Mutations in a minibinder directed at dihydrofolate reductase

The starting design is a 65-residue minibinder with three helices, set against dihydrofolate reductase from Verrucomicrobiota. Every structure and every effect on binding described here is computed, and none has been measured.

Target sequence: MAMMKLKAIVAMSSNRVIGLDADLPWNLPEDLRWFKKLTMGHPIVMGRKTMDSIGKPLPGRRNIVVSRSLDEAPDGYDLIHDAGNVREELAEEDVVFLIGGAEIYRILLPDCDEVYLTYVFREYDGDTFLPPFEEDFELAEVMDRTEEFELRRYESKS

Starting design: KIFTKKEIRYLLMQYADEDIKRFSSYWKEYLKENGYYDDSDEKKRNELFYEAFDKFYKILEEENQ

Co-folded model of the target and the binder:
């Protein structure tokens, strides 16, 4: 069986903010365009807070929520009870994207094969931050640059 | 105001790629016209974003009639 590739996709300010009040502190339509392009047709894995923030399942993608406290999957979602089971439960998938939030990244970023990082140049006030990952990953590609952000693809050194 | 910030993001993800690009250009121009790049007041920036999207949405609605 071919091994599944686990990828993270995340936007982070220059001061490492990824969230404020259960939402994004910025509005970046070009980043949203990339998010759609990269994730379309692949399973997306999220925590409960991110599921609530989005509000309903994203079309064209298998929506998977990770939660210890939910008894059953909400309509339009698949449920995984433990983040540690993601690779095992999705082993038959080709590519899986982690789309947040901070707790999902904290647990699963070390296991990712690739990270797609939207590096937002501005600093933002925030309450949610991306754990350090850069020592274990190597910048492989700069995919886009606008006045507001640079989209980077990192690959795991291991 | 027609939509929340989260609703705008969800709607943009339903748009064709060309319309997302078109809104992105519209939004950049809207910021410049309102002179807001030098102010880190995110509340005001968000207000302008809502305004820009509401206007853009109406433009698309008129084009589809």

The binder's first helix lies across the target's loop from Ala22 to Asn27 and reaches target Leu32, Phe35 and Leu58. Its second helix faces target Pro29, Glu30 and Arg33, and its third approaches target Asn27, Arg122, Tyr124 and Glu148. Each variant is made from, and compared with, the working design, the best one so far.

The first variant changes lysine 5 to glycine, isoleucine 20 to alanine and asparagine 46 to aspartate. Binder Lys5 hydrogen-bonds to the backbone of target Leu24, Ile20 rests on target Arg33, and Asn46 hydrogen-bonds to target Asn27. The prediction flags the variant as probably far looser than the working design. It has no reliable placement on the target. All three helices are altered at a contact point, so no single mutation can be blamed.

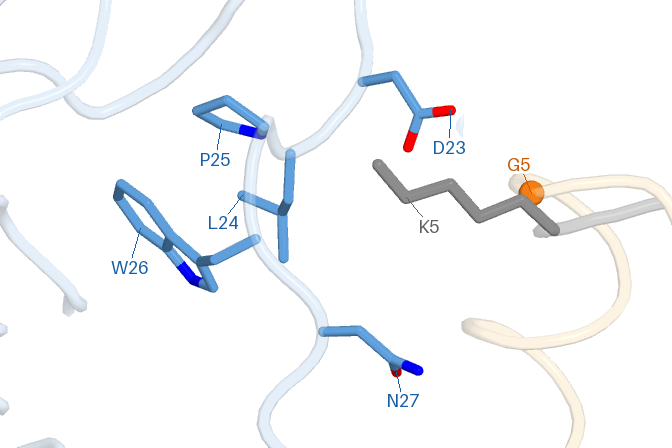
Lysine 5 to glycine beside target Asp23 to Asn27, with the old side chain gray, the new one orange and target residues blue. The close-ups each come from a single predicted structure, whose polar contacts are dashed; the text goes by what most predictions agree on, which may be fewer bonds.

Tryptophan 27 to phenylalanine replaces a ring that lies against target Pro29. The predicted affinity about equals that of the working design, which is retained. Binder Phe27 makes no lasting target contact. Elsewhere, binder Arg9 gains hydrogen bonds to the target backbone while Lys5 loses one, and such shifts may roughly cancel.

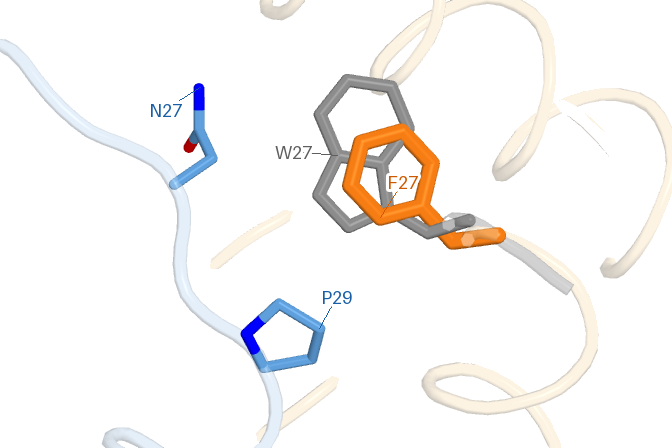
Tryptophan 27 to phenylalanine near target Asn27 and Pro29.

The next variant combines arginine 9 to tyrosine with tryptophan 27 to lysine. Binder Arg9 forms a salt bridge with target Asp23 and lies along target Leu24 and Leu32, while Trp27 covers target Pro29. When the pair is modeled, the complex is greatly destabilized. No dependable binding geometry emerges. Tyrosine cannot supply the charge that pairs with the target's aspartate, and lysine offers the proline no flat face, so either could contribute.

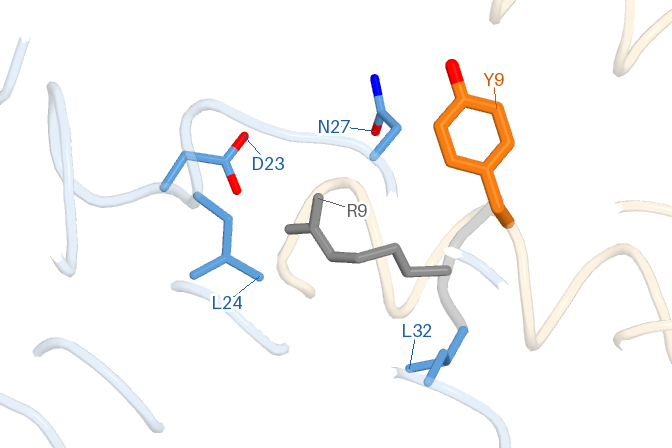
Arginine 9 to tyrosine, overlaid on the earlier design's pose, with target Asp23, Leu24, Asn27 and Leu32.

Methionine 13 to alanine, tyrosine 15 to histidine and phenylalanine 23 to leucine are made together. Binder Met13 contacts target Leu32, Phe35 and Leu58, the backbones of Met13 and Tyr15 hydrogen-bond to target Lys36, and Phe23 touches target Pro29. The predicted binding outlook is strongly negative. The binder's position becomes uncertain. Each replacement is smaller, and the combined loss of nonpolar surface is a plausible cause.

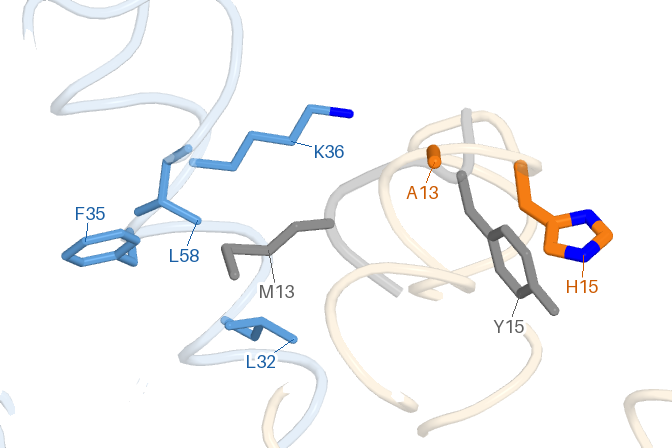
Methionine 13 to alanine and tyrosine 15 to histidine, overlaid on the earlier design's pose, with target Leu32, Phe35, Lys36 and Leu58.

Serine 24 to aspartate alters a residue that hydrogen-bonds to target Glu30. This variant is flagged as probably tighter in the model and becomes the working design. Binder Asp24 touches target Pro29 and Glu30, although lying near a like charge would ordinarily carry a cost. Binder Asp17 exchanges its salt bridge to target Lys37 for one to Lys36, and Ile20 reaches target Pro29. A small reseating of the second helix may explain the gain better than the aspartate's own contacts do.

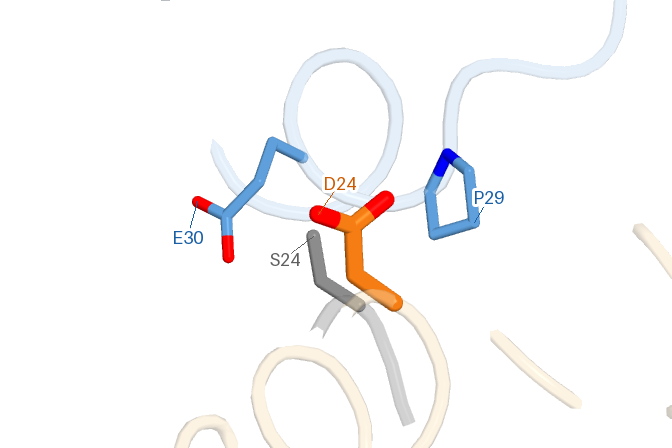
Serine 24 to aspartate beside target Pro29 and Glu30.

Another variant changes arginine 9 to valine, aspartate 17 to tryptophan and lysine 21 to tryptophan. Binder Arg9 pairs with target Asp23, Asp17 pairs with target Arg33 and Lys36, and Lys21 lies against target Arg33 despite their shared charge. The expected affinity trails that of the working design by a wide margin. The model cannot place this binder with confidence. Removing salt bridges from two helices while adding bulky rings probably spoils the fit.

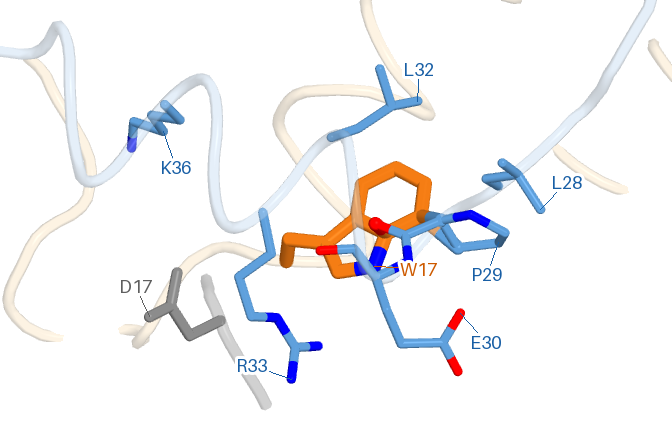
Aspartate 17 to tryptophan near target Leu32, Arg33 and Lys36.

Tyrosine 10 to lysine is paired with alanine 16 to methionine. Binder Tyr10 rests on target Lys56 and Leu58 and hydrogen-bonds to the backbone of target Pro57, whereas Ala16 only grazes target Lys36. Modeling the two mutations leaves the complex much less stable. No well-defined pose remains. A positive charge replacing the ring beside the target's Lys56 could be responsible, as could extra bulk at binder position 16.

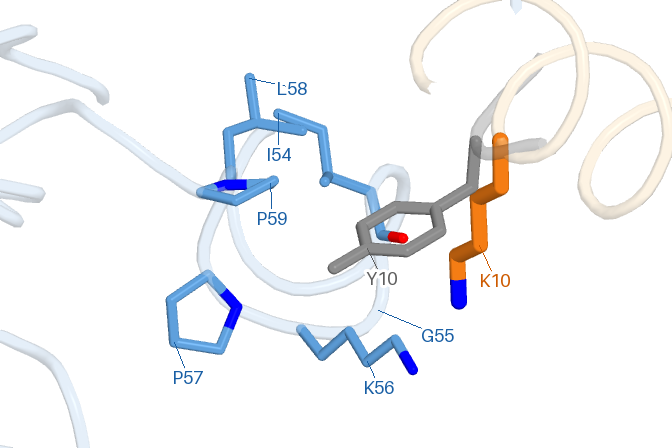
Tyrosine 10 to lysine beside the target loop from Ile54 to Pro59.

Arginine 9 to phenylalanine and methionine 13 to tyrosine replace the partner of target Asp23 and the side chain that meets target Leu32, Phe35 and Leu58. The computed outlook for binding is negative. Binder Phe9 contacts target Leu32 and Leu58 but forms no salt bridge, and Tyr13 turns toward target Lys36, Pro59 and Arg61, hydrogen-bonding to the last. Binder Tyr10 loses its bond to target Pro57, and Gln14 leaves target Pro59. The new ring contacts apparently fail to repay these losses.

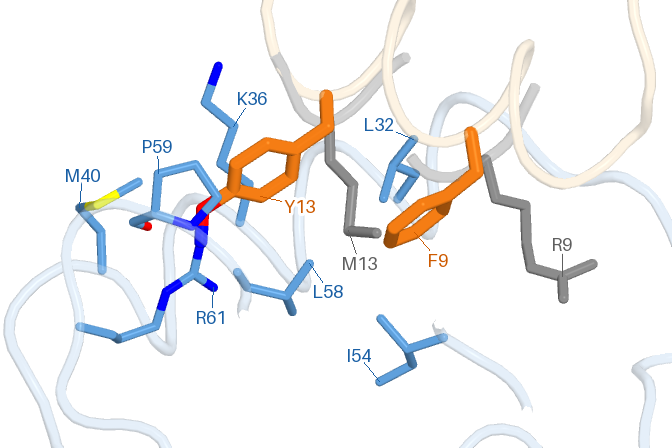
Methionine 13 to tyrosine and arginine 9 to phenylalanine near target Leu32, Lys36, Leu58, Pro59 and Arg61.

The following variant makes three conservative mutations: arginine 9 to lysine, aspartate 24 to glutamate and tryptophan 27 to phenylalanine. The original residues contact target Asp23, Glu30 and Pro29, respectively. The prediction marks it as probably much looser than the working design. It finds no trustworthy position, although every charge is preserved. Since Phe27 was tolerated alone, the altered shapes at binder positions 9 and 24 are the likelier causes.

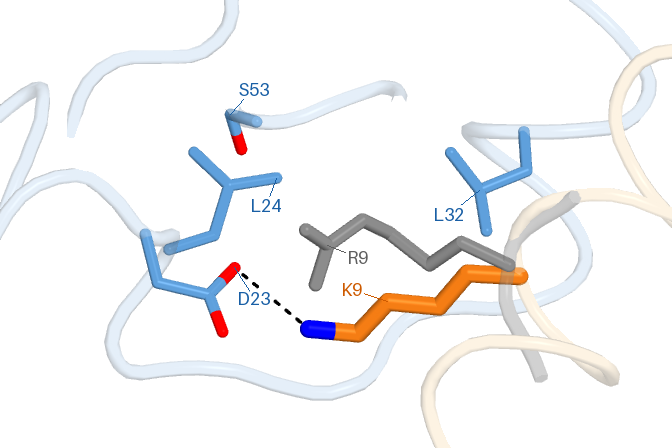
Arginine 9 to lysine near target Asp23, Leu24, Leu32 and Ser53.

Arginine 45 to asparagine replaces a positive side chain that sits close to target Arg122. The predicted affinity exceeds that of the working design, and the mutation is carried forward. Binder Asn45 hydrogen-bonds to target Asn27, and binder Lys5 and Trp27 gain hydrogen bonds to the same residue. The short, neutral amide probably relieves charge repulsion and lets the binder close around the target's asparagine.

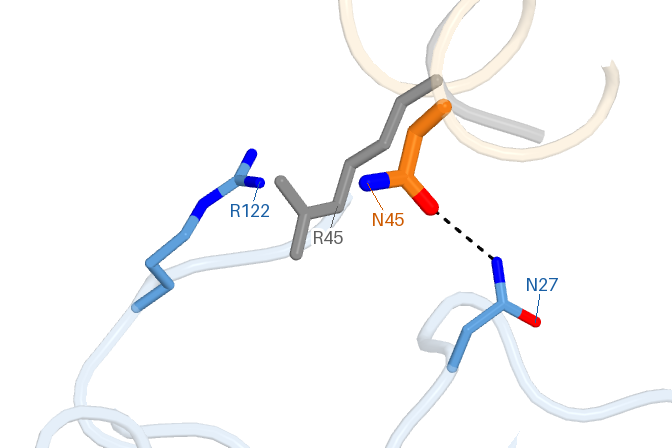
Arginine 45 to asparagine with target Asn27 and Arg122.

Tyrosine 15 to glutamate alters a loop residue that contacts target Lys36 through its backbone. In the modeled complex, the mutation is strongly destabilizing. Binder Glu15 keeps that hydrogen bond, but Trp27 and Asn45 lose their hold on target Asn27. The local contacts do not explain this, though the tyrosine ring may support the binder's own fold.

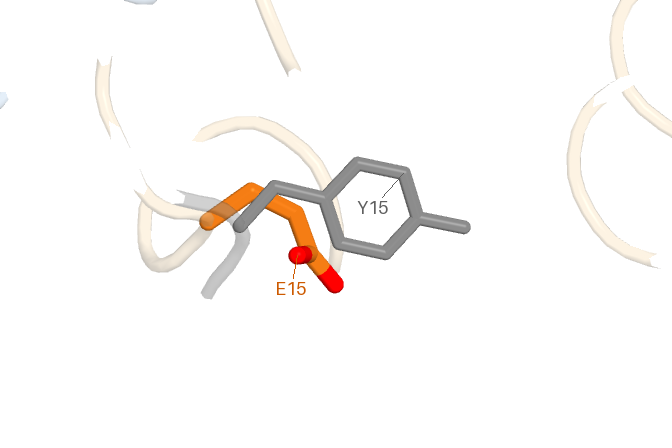
Tyrosine 15 to glutamate, with no target residue near enough to be drawn.

Alanine 16 to isoleucine changes the neighboring loop residue, which has only marginal contact with target Lys36. The predicted binding outlook is markedly negative. The binder no longer docks in a credible way. Together with the earlier variant containing Met16, this suggests that the turn between the first two helices has little room for a large side chain.

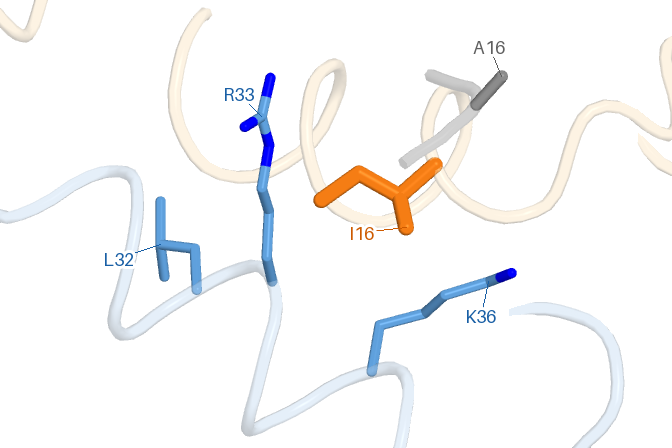
Alanine 16 to isoleucine near target Leu32, Arg33 and Lys36.

Leucine 12 to isoleucine, aspartate 39 to proline and glutamate 42 to glutamine are introduced together. Binder Leu12 touches target Leu32, Asp39 has no persistent target contact, and Glu42 pairs with target Arg122 and rests on target Tyr124. The model flags the variant as probably tighter, and it becomes the working design. Binder Ile12 keeps the leucine contact, and Pro39 brushes target Arg122. Gln42 stays on target Tyr124 and trades the salt bridge for a hydrogen bond to the backbone of target Pro25. That bond or a stiffer binder loop could help, but their effects are not separated.

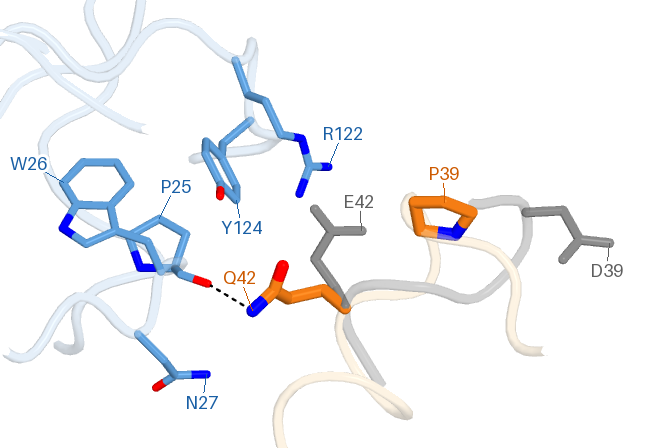
Glutamate 42 to glutamine and aspartate 39 to proline near target Pro25, Asn27, Arg122 and Tyr124.

The next variant changes lysine 5 to arginine, tryptophan 27 to phenylalanine and serine 40 to glycine. Binder Lys5 hydrogen-bonds to target Asn27 and the backbones of target Leu24 and Trp26. Trp27 contacts target Asn27 and Pro29, and Ser40 scarcely reaches target Arg122. The computed affinity surpasses that of the working design, so all three mutations are kept. Binder Arg5 adds a salt bridge to target Asp23 while still bonding to Leu24 and Asn27. Phe27 retains the packing without the indole's hydrogen bond, and Gly40 remains peripheral. The salt bridge is an attractive explanation, but no variant isolates it.

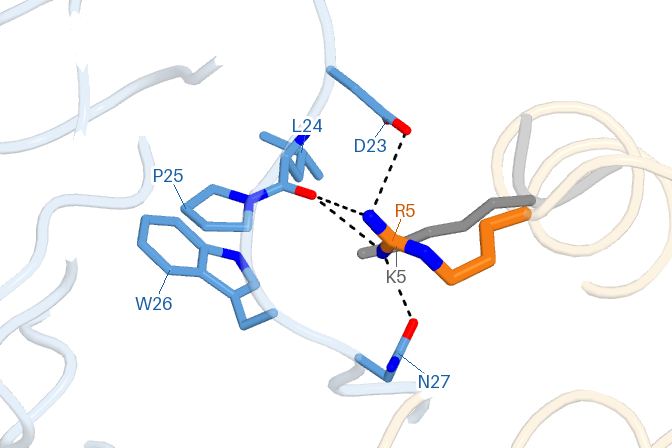
Lysine 5 to arginine beside target Asp23 to Asn27.

Arginine 9 to lysine, now made alone, replaces the side chain that spans target Asp23, Leu24 and Leu32. When it is modeled, the complex is destabilized. Binder Lys9 keeps the salt bridge and the Leu32 contact but leaves target Leu24, and binder Lys6 lets go of target Ala22 and Asp23. Charge alone thus appears insufficient. Arginine's longer reach and flat tip probably help seat the helix on this loop.

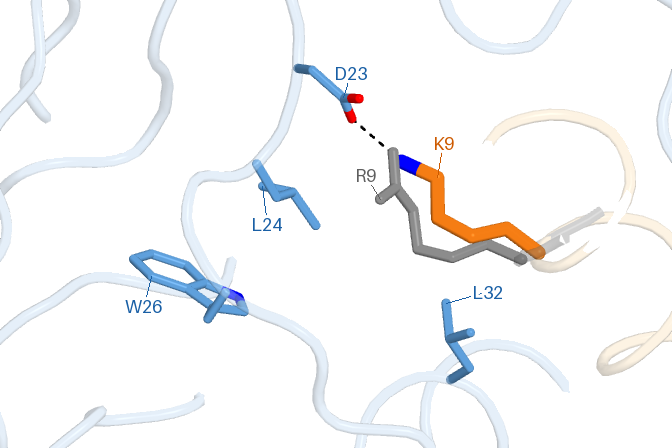
Arginine 9 to lysine with target Asp23, Leu24, Trp26 and Leu32.

Lysine 28 to arginine alters a residue that forms a salt bridge with target Glu148. The outlook for binding is predicted to be strongly negative. No settled pose is found. The charge is unchanged, and the known contacts do not account for so large an effect.

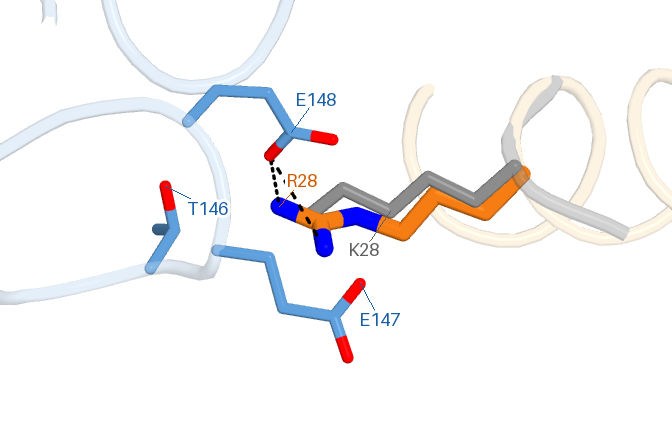
Lysine 28 to arginine near target Thr146, Glu147 and Glu148.

Arginine 9 to valine is combined with glycine 40 to glutamine. Binder Arg9 again holds target Asp23, Leu24 and Leu32, while Gly40 lies at the fringe near target Arg122. The prediction flags the pair as probably far looser. Binder Val9 reaches only target Leu32, and Gln40 skims target Glu123 and Asp125. Binder Arg5 and Lys6 also lose hydrogen bonds to the target's backbone at Leu24 and Ala22. This resembles the loosening seen with Lys9, although the glutamine may contribute.

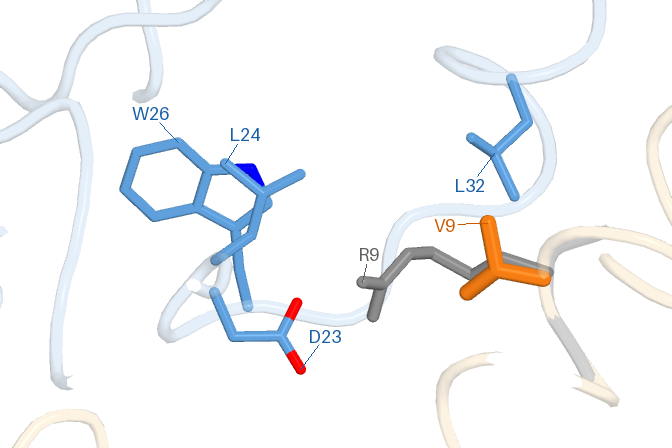
Arginine 9 to valine with target Asp23, Leu24, Trp26 and Leu32.

Tyrosine 37 to threonine and tyrosine 50 to isoleucine change a loop residue and a third-helix residue, neither in regular contact with the target. The expected affinity exceeds that of the working design, and both are carried forward. Neither new side chain engages the target, so contacts do not explain the gain. An effect on the binder's own packing is possible.

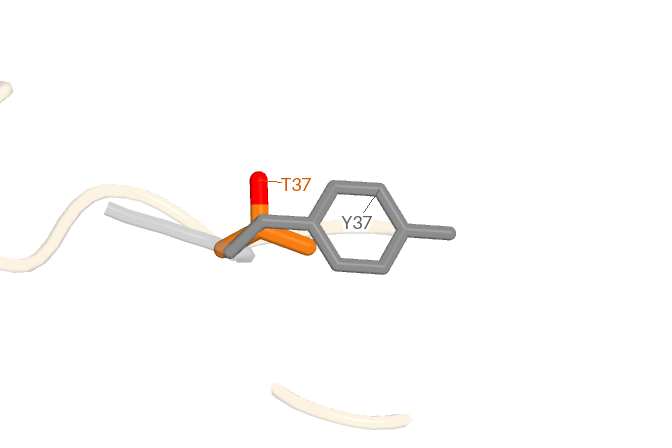
Tyrosine 37 to threonine, with no target residue within drawing range.

Methionine 13 to leucine replaces the residue that meets target Leu32, Phe35 and Leu58 and bonds through its backbone to target Lys36. The modeled complex is essentially unaffected in stability, and the methionine is retained. Binder Leu13 contacts only target Leu32. A medium-sized nonpolar side chain against that leucine may therefore supply most of what this position contributes.

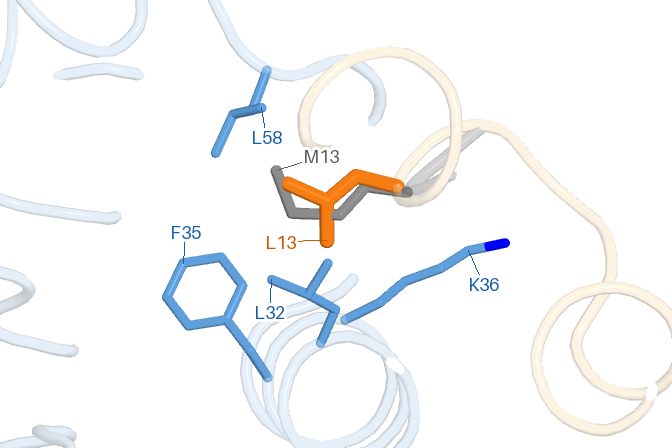
Methionine 13 to leucine with target Leu32, Phe35, Lys36 and Leu58.

The best design overall is the one that gained Thr37 and Ile50, and it also carries Arg5, Ile12, Asp24, Phe27, Pro39, Gly40, Gln42 and Asn45. It is predicted to bind far better than the starting design, with a confidently modeled interface.

Final design: KIFTRKEIRYLIMQYADEDIKRFDSYFKEYLKENGYTDPGDQKKNNELFIEAFDKFYKILEEENQ

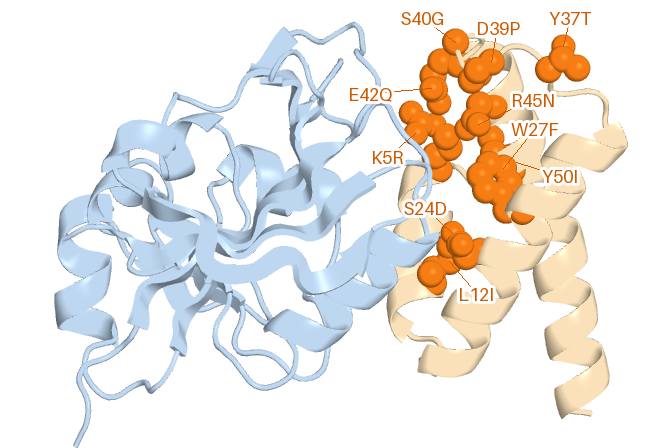
The whole final complex, with the target pale blue, the binder pale orange and the side chains that differ from the start shown as orange spheres.

The predictions favor a binder that holds the target's loop from Ala22 to Asn27 with polar side chains. Arginine is preferred at binder position 9, where it pairs with target Asp23 and covers Leu24 and Leu32, and every variant replacing it fares worse. Binder Arg5 and Lys6 reinforce this grip. Neutral amides suit binder positions 42, 45 and 46, where they bond to the target's Pro25 backbone and Asn27.

Beside this polar network, the favored design places Tyr10 on target Leu58, medium-sized nonpolar residues at binder positions 12 and 13 on target Leu32, and aromatic rings at 23 and 27 on target Pro29. It keeps Asp24 near that proline, Asp17 opposite target Arg33 and Lys28 opposite target Glu148, though several of these preferences rest on combined mutations. The predictions argue against a positive charge at binder position 45 near target Arg122, bulk at 16 and glutamate in place of Tyr15. They also argue against treating lysine and arginine as interchangeable at binder positions 9 and 28.